# Minibinder variants against an Actinomycetota guanylate kinase

The target is guanylate kinase from Actinomycetota.

Target sequence: MNTNDSSLVIVVSGPGGVGKSTIVEKLVQRDERLWLSRSWTTREQRPGEASDAYKFVSRREFEDNIAANGFLEWTDFLGNLYGTPTPRPPAGKDTVLEIEVDGAQQVKRLNASALLLFVLPPSRQEQKARLRGRGDADQKVEKRLRKAEEEEPVGKAIADYVIINDDLESTLEEMSRIIAYERKQRTSS

Starting minibinder: QEEESPLEFFVSFAKKNKELLTPKLFRVGQKLYRKDAKKDPKNEEKYLELRFELVKLYKEKEKQ

Structure prediction before any mutation:
Amino acid sequence: MNTNDSSLVIVVSGPGGVGKSTIVEKLVQRDERLWLSRSWTTREQRPGEASDAYKFVSRREFEDNIAANGFLEWTDFLGNLYGTPTPRPPAGKDTVLEIEVDGAQQVKRLNASALLLFVLPPSRQEQKARLRGRGDADQKVEKRLRKAEEEEPVGKAIADYVIINDDLESTLEEMSRIIAYERKQRTSS
Amino acid sequence: QEEESPLEFFVSFAKKNKELLTPKLFRVGQKLYRKDAKKDPKNEEKYLELRFELVKLYKEKEKQ
């Protein structure tokens, strides 16, 4: 029996400075069956921001989706709404979610079969250097590092795989093998 | 008779010595997985099962 019930939900999560966005972008480029589900926001797109960094929507459209139970989670932050949509992949696609640990925890609670790949930096020192290289103020970097220390135990506890991103190409190859394996398990189980 | 792969040996060691599975040694196990899987793709499912076992051991060590 072939059904869309075998559609895989893949969560890529990890602390700031681990390279999640680059990993997700390249995974989707390499695997035509992967579909990136973008978070929604009512915030206006900023100058220089990629048009697909979020699904930028009106408040009305966002609130209609709340009423339709279309979000796994959502929040109001400084007058703008942000939400993780319930996955609705095109036919034959698997869903990729790029989300922070708190959101990943909620997704795993709601869908225990979601494949959670938790990505770690090679060291705290390399993580710090990466965050500073992005041009963030030292105060912001320190806050993100403290948040990372709080998040890592939670992320490790909920993850199906813990992967250290010490080499981007090797990380992508490993993740591709994991995804292919998990697809197989869900169709033949 | 083929010799046990480096990853197989490492996971067996880690099962017997969970307290020694530091983040540094977990990273060594990850590198062994990547090396063995690349070298011997016919057995990739075996190596992924060992990789999953390594994660499980690492998570158990974190609780202690």
């Amino acid at each position: 029996m072939n059904t869309n019930d075998s559609s895989l939900v893949i969560v890529v999560s990890g602390p700031g400075g681990v390279g999640k966005s680059t990993i997700v972008e390249k995974l989707v480029q390499r695997d035509e069956r992967l579909w990136l589900s973008r978070s929604w926001t009512t915030r206006e797109q900023r100058p220089g921001e990629a048009s697909d960094a979020y699904k930028f929507v009106s408040r009305r459209e966002f609130e209609d989706n709340i009423a339709a139970n279309g979000f796994l989670e959502w929040t109001d932050f400084l007058g703008n709404l942000y939400g993780t949509p319930t996955p609705r992949p095109p036919a034959g696609k698997d869903t990729v979610l790029e989300i922070e640990v708190d959101g990943a925890q909620q997704v795993k609670r709601l869908n225990a079969s979601a494949l959670l790949l938790f990505v770690l930096p090679p060291s705290r020192q390399e993580q710090k250097a990466r965050l500073r290289g992005r041009g963030d103020a030292d105060q912001k970097v320190e806050k993100r590092l403290r948040k990372a220390e709080e998040e890592e135990p939670v992320g490790k506890a909920i993850a199906d795989y813990v992967i250290i991103n010490d080499d981007l190409e090797s990380t992508l190859e490993e993740m591709s093998r994991i995804i292919a394996y998990e697809r197989k398990q869900r169709t033949s189980s | 008779q083929e010799e046990e792969s480096p990853l197989e040996f490492f996971v067996s060691f880690a099962k017997k010595n969970k307290e020694l599975l530091t983040p540094k040694l977990f990273r060594v196990g990850q590198k062994l997985y990547r090396k063995d899987a690349k070298k011997d793709p016919k057995n990739e499912e075996k190596y992924l099962e060992l990789r999953f076992e390594l994660v499980k051991l690492y998570k158990e060590k974190e609780k202690q």

All structures and outcomes here are computational predictions, assessed at the binding interface rather than measured.

## A37V/L48M

For the A37V/L48M variant, the predicted result is a gain in binding over the starting design. Val37, on binder helix 2, keeps alanine's contact with target Arg177. On helix 3, Met48 retains leucine's contacts with target Ile178 and Tyr181 and also reaches Tyr161 and Arg177, so a longer, flexible side chain may fill this patch better.

Binder Lys38 and Glu44 gain salt bridges to target Glu173 and Arg177, respectively, while binder Arg34 loses hydrogen bonds to Thr171 and the Ile164 backbone. Both substitutions are carried forward.

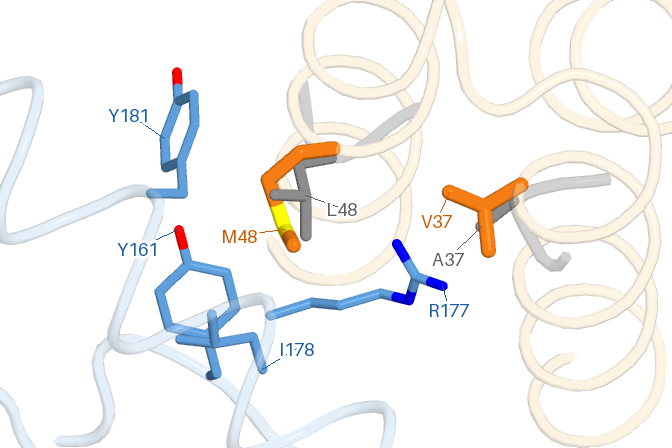
L48M and A37V, with old side chains in gray, new ones in orange, and target Tyr161, Arg177, Ile178 and Tyr181 in blue. These views use one predicted model apiece and draw its polar contacts as dashes; the description keeps to bonds found in a majority of the models.

## F26L/E49D/E62L

Checked in silico, F26L/E49D/E62L looks like a major downgrade from the best design so far. No reliable binding pose emerges. Binder Phe26 had covered target Val162 and Ile164, Glu62 had formed a salt bridge with Lys156, and Glu49 had only grazed Tyr181. Shrinking the hydrophobic cover and removing the charge pair could both hurt.

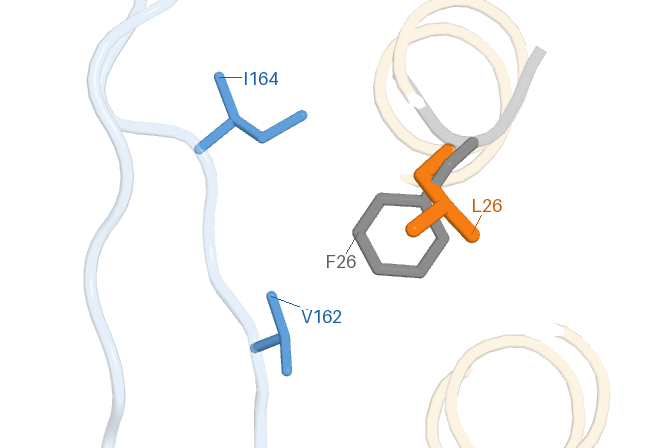
F26L laid onto the earlier design's pose, beside target Val162 and Ile164.

## P23L/F52H

P23L/F52H is predicted to strengthen binding. On helix 2, Leu23 rests against target Ile164, which proline scarcely reached, plausibly adding hydrophobic contact. On helix 3, His52 lies against target Tyr161 as phenylalanine did. Binder Arg34 also recovers its hydrogen bond to the Ile164 backbone. The pair joins the best design so far.

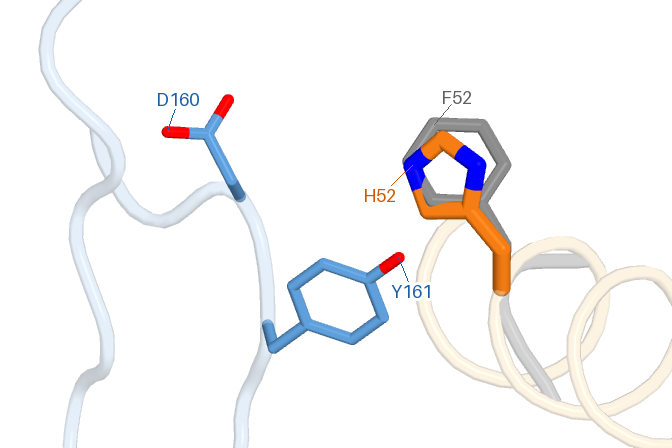
F52H beside target Asp160 and Tyr161.

## Y33V/E45D/K59R

The sequence containing Y33V/E45D/K59R is predicted to bind much more loosely. Binder Val33 hardly reaches target Glu174, where tyrosine had rested. Asp45 keeps the Tyr181 contact and Lys184 salt bridge but loses the hydrogen bond to Gln185. Arg59 trades lysine's packing against target Lys156 and Ala157 for hydrogen bonds to their backbone.

Binder Met48 also leaves Arg177, and Val55 leaves Tyr161. The added hydrogen bonds seem not to make up for the lost packing.

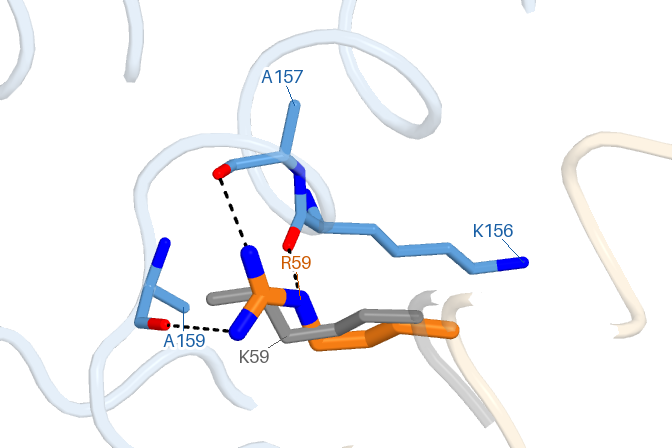
K59R beside target Lys156, Ala157 and Ala159.

## Y33R/M48I

The modelled grip of Y33R/M48I loosens sharply, leaving no dependable pose. Arginine might be expected to suit target Glu174, against which binder Tyr33 lay, but charge matching alone is a poor guide here. Isoleucine, shorter and branched, may also fail to span target Arg177, Ile178 and Tyr181 as Met48 did.

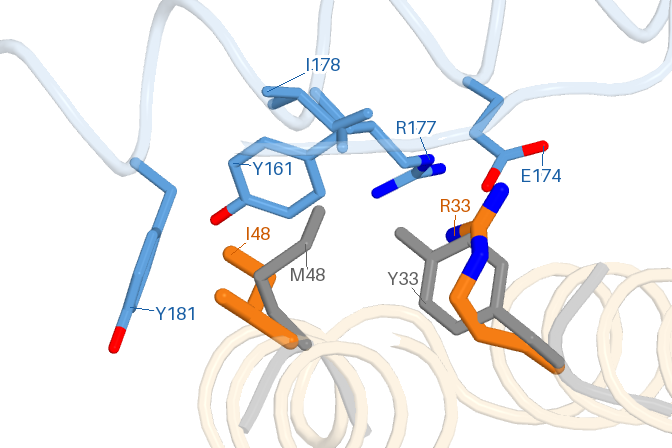
M48I and Y33R laid onto the earlier design's pose, near target Tyr161, Glu174, Arg177, Ile178 and Tyr181.

## L23W/K59I

What L23W/K59I does to predicted binding is reduce it greatly. Binder Trp23 extends leucine's Ile164 contact to target Leu120 and Pro122. Ile59, however, only brushes target Lys156 and Ala159, giving up lysine's packing against Lys156 and Ala157 and its hydrogen bond to the Ala159 backbone. That loss may outweigh anything the larger ring adds.

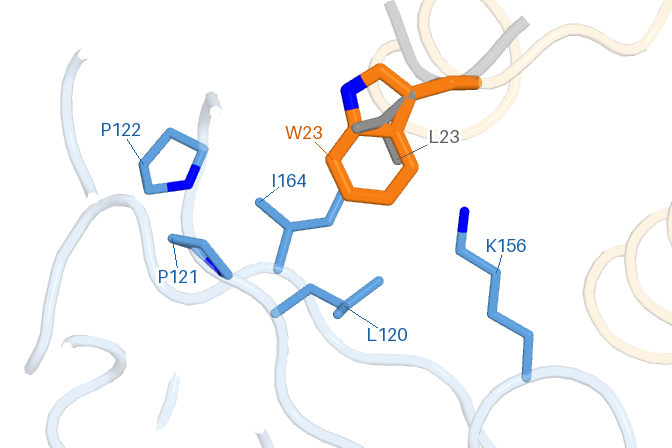
L23W among target Leu120, Pro121, Pro122, Lys156 and Ile164.

## V37Y/R51W

For V37Y/R51W, the computed result is a large loss relative to the best design so far. The binder cannot be placed with confidence. Its Arg51, on helix 3, had linked the target's Val162 backbone to Glu174 through a hydrogen bond and a salt bridge. Tryptophan is uncharged and may be too bulky there, while tyrosine may crowd target Arg177 where Val37 fitted.

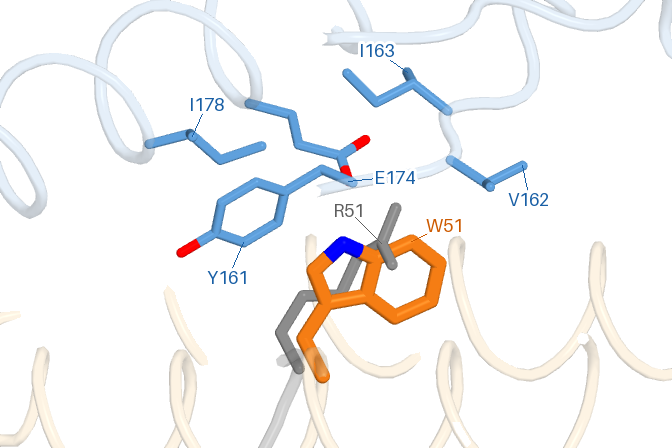
R51W near target Tyr161, Val162, Ile163, Glu174 and Ile178.

## Q30L/R34H

In silico, Q30L/R34H looks like a severe downgrade, with no convincing pose. Binder Gln30 and Arg34, a turn apart on helix 2, both hydrogen-bonded to the backbone of target Ile164, and Arg34 also paired with Asp166 and Glu174. Leucine's side chain cannot hydrogen-bond, and histidine is short and mostly neutral, so the pair probably dismantles a polar anchor.

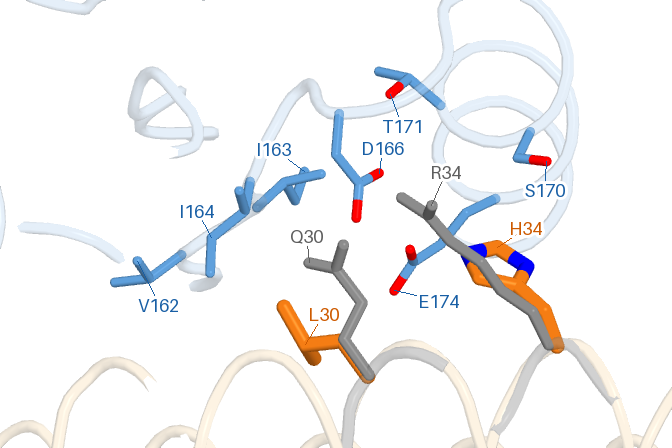
R34H and Q30L laid onto the earlier design's pose, near target Ile164, Asp166, Ser170 and Glu174.

## Y33F/V55K

Y33F/V55K is predicted to weaken binding greatly, and its pose is uncertain. Phe33 removes only the hydroxyl from the binder ring that lay against target Glu174. Lys55 puts a long, charged side chain where valine met target Tyr161. The lysine seems the harsher change, but this variant cannot separate them.

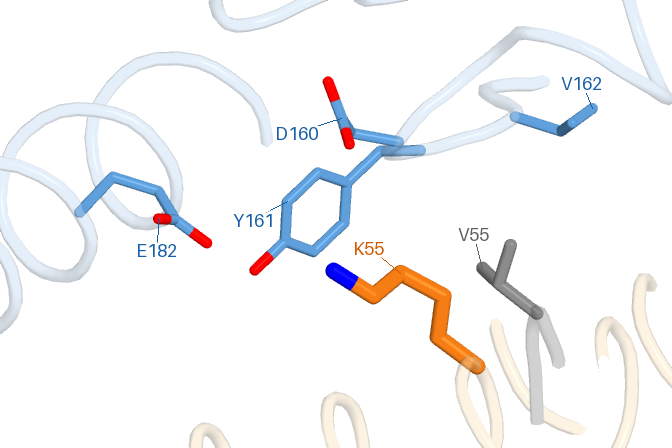
V55K near target Asp160, Tyr161, Val162 and Glu182.

## R27Y/R51Y/V55N

The sequence containing R27Y/R51Y/V55N is expected to bind more tightly. On helix 2, Tyr27 loses arginine's Pro122 contact but stays against target Ile164 and Asp166, replacing the Asp166 salt bridge with a hydrogen bond. Tyr51 similarly trades its Glu174 salt bridge for a hydrogen bond and packing.

Asn55 keeps valine's Tyr161 contact and takes over the hydrogen bond to the Val162 backbone that Arg51 had supplied, so these substitutions may complement each other. Elsewhere in the binder, His52 gains a hydrogen bond to Tyr161, Leu23 moves from Ile164 to Leu120, Gln30 replaces Tyr33 against Glu174, and Lys38 loses its salt bridge. All three substitutions are carried forward.

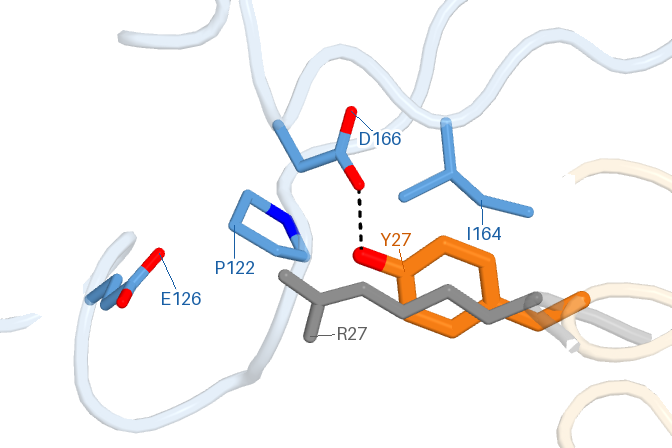
R27Y near target Pro122, Glu126, Ile164 and Asp166.

## Y27L/E49R

The predicted grip of Y27L/E49R loosens considerably. Binder Leu27 still meets target Ile164 but loses both the packing and the hydrogen bond at Asp166. Arg49 touches target Tyr181 as glutamate did, and binder Gln30 and Lys63 lose packing against Ile164 and Ala157, respectively. Letting go of Asp166 is a plausible cause, although the charge reversal may contribute.

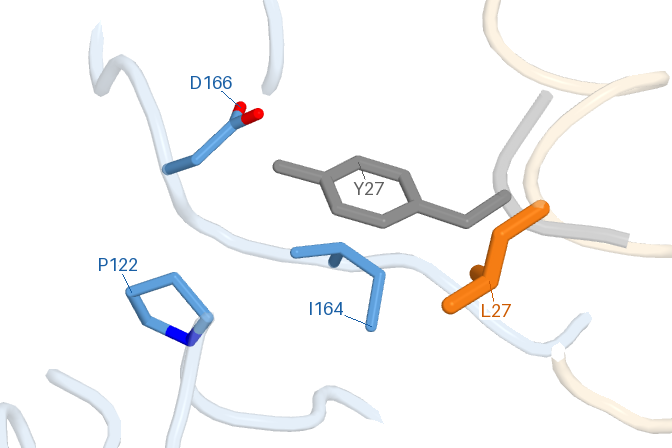
Y27L beside target Pro122, Ile164 and Asp166.

## Y27K/R34K/V37A

Y27K/R34K/V37A reduces predicted binding by a wide margin. Binder Lys27 hydrogen-bonds to the target's Pro122 backbone but leaves Asp166. Lys34 keeps the Glu174 salt bridge and hydrogen-bonds to Ser170, yet loses Asp166 and the Ile164 backbone, as if a single amine cannot reproduce arginine's spread of donors. Binder Gln30 also releases that backbone, and Ala37 scarcely reaches target Arg177.

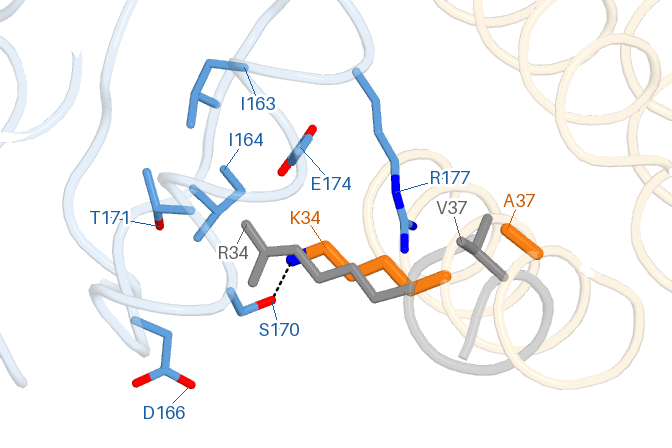
R34K and V37A near target Ile164, Asp166, Ser170, Glu174 and Arg177.

## Y27F/K59I

For Y27F/K59I, the modelled result is a loss of binding. Binder Phe27 stays against target Ile164 and Asp166 but lacks the hydroxyl that bonded to Asp166. Lys59 by now forms a salt bridge with target Asp160, while sitting near the like-charged Lys108. Ile59 removes both interactions and lies against Ala159, Asp160 and Val162. Binder Glu44 also loses its Arg177 salt bridge. The new packing apparently does not repay the missing polar contacts.

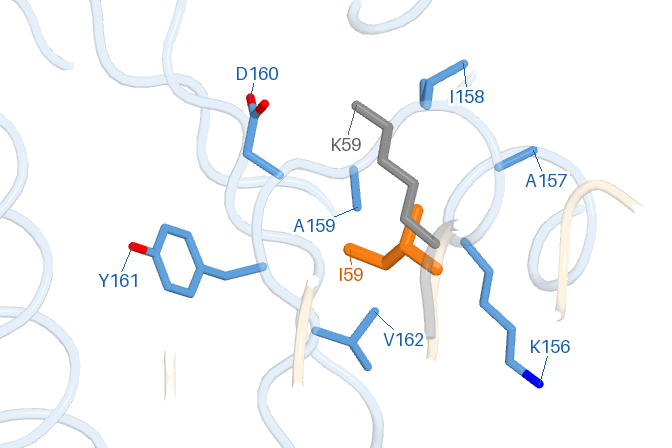
K59I beside the target stretch from Lys156 to Val162.

## Q30L/R34H/Y51K

Checked computationally, Q30L/R34H/Y51K looks like a steep downgrade, without a trustworthy pose. The binder again gives up the side chains that held the target's Ile164 backbone, and now also the Tyr51 ring and hydroxyl at Glu174. Lysine could in principle pair with that glutamate, but it does not rescue the variant.

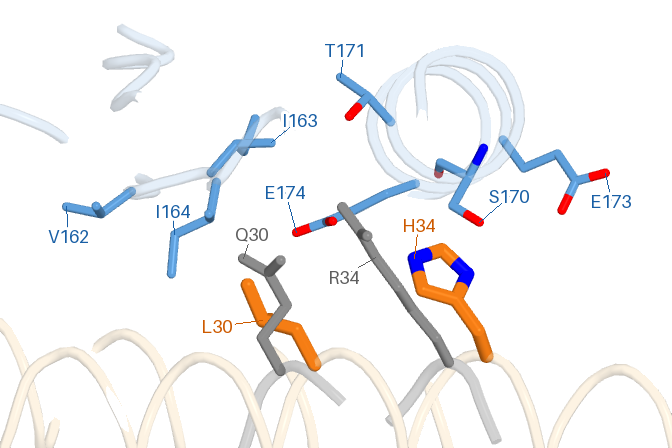
R34H and Q30L near target Ile164, Ser170, Thr171, Glu173 and Glu174.

## Q30N/Y51F/Y58R

Q30N/Y51F/Y58R is predicted to weaken binding. The shorter binder Asn30 hydrogen-bonds to target Glu174 instead of the Ile164 backbone. Phe51 still lies against Glu174 but cannot hydrogen-bond to it. On helix 3, Arg58 keeps tyrosine's Val162 contact and exchanges packing against Lys156 for hydrogen bonds to the Lys156 and Ala159 backbone. Where the hydrogen bonds land may matter more than simply having them.

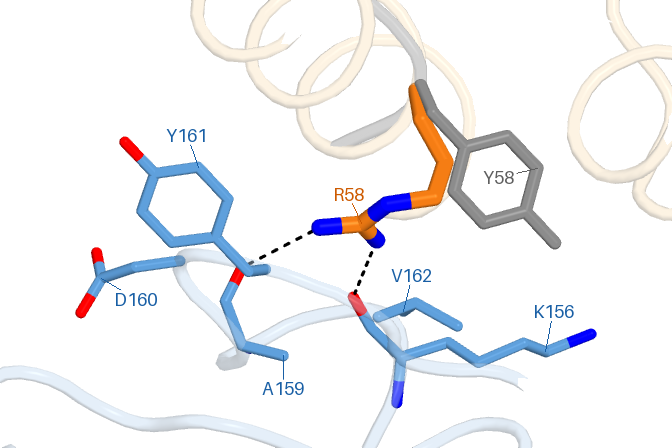
Y58R beside target Lys156, Ala159, Asp160, Tyr161 and Val162.

## The final design and what the target wants

The best design overall carries P23L/R27Y/A37V/L48M/R51Y/F52H/V55N. It is predicted to bind far better than the start, with a confidently modelled interface.

Final sequence: QEEESPLEFFVSFAKKNKELLTLKLFYVGQKLYRKDVKKDPKNEEKYMELYHELNKLYKEKEKQ

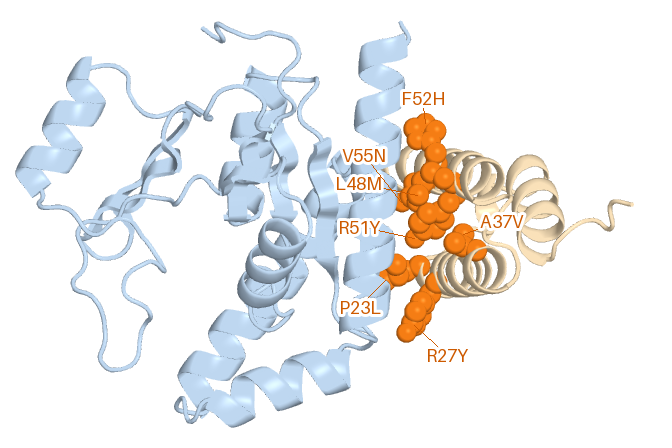
The final complex, with the target in pale blue, the binder in pale orange and side chains that differ from the start as orange spheres.

Every substitution came with others, so these preferences are inferences. On binder helix 2, the predictions favor Gln30 and Arg34 as donors to the target's Ile164 backbone, with Arg34 also bridging Asp166 and Glu174. Around them, they favor hydrophobic Leu23 and Phe26 over target Leu120, Val162 and Ile164, a hydroxyl-bearing Tyr27 at Asp166, and a compact Val37 at Arg177.

On helix 3, they favor a flexible Met48 across target Arg177, Ile178 and Tyr181, Tyr51 at Glu174, and His52 at Tyr161, together with a small polar Asn55 that reaches the Val162 backbone. Binder Tyr58 covers Lys156 and Val162. Binder Glu44, Glu45, Lys59 and Glu62 supply charges complementary to target Arg177, Lys184, Asp160 and Lys156, respectively.

The predictions argue against shortening the donors at binder positions 30 and 34, stripping the hydroxyls from 27 and 51, or placing isoleucine at 59. Large aromatics at 23 and 37, tryptophan at 51 and lysine at 55 also appear only in variants that fare poorly. So does every replacement of Tyr33, although its contacts do not explain why.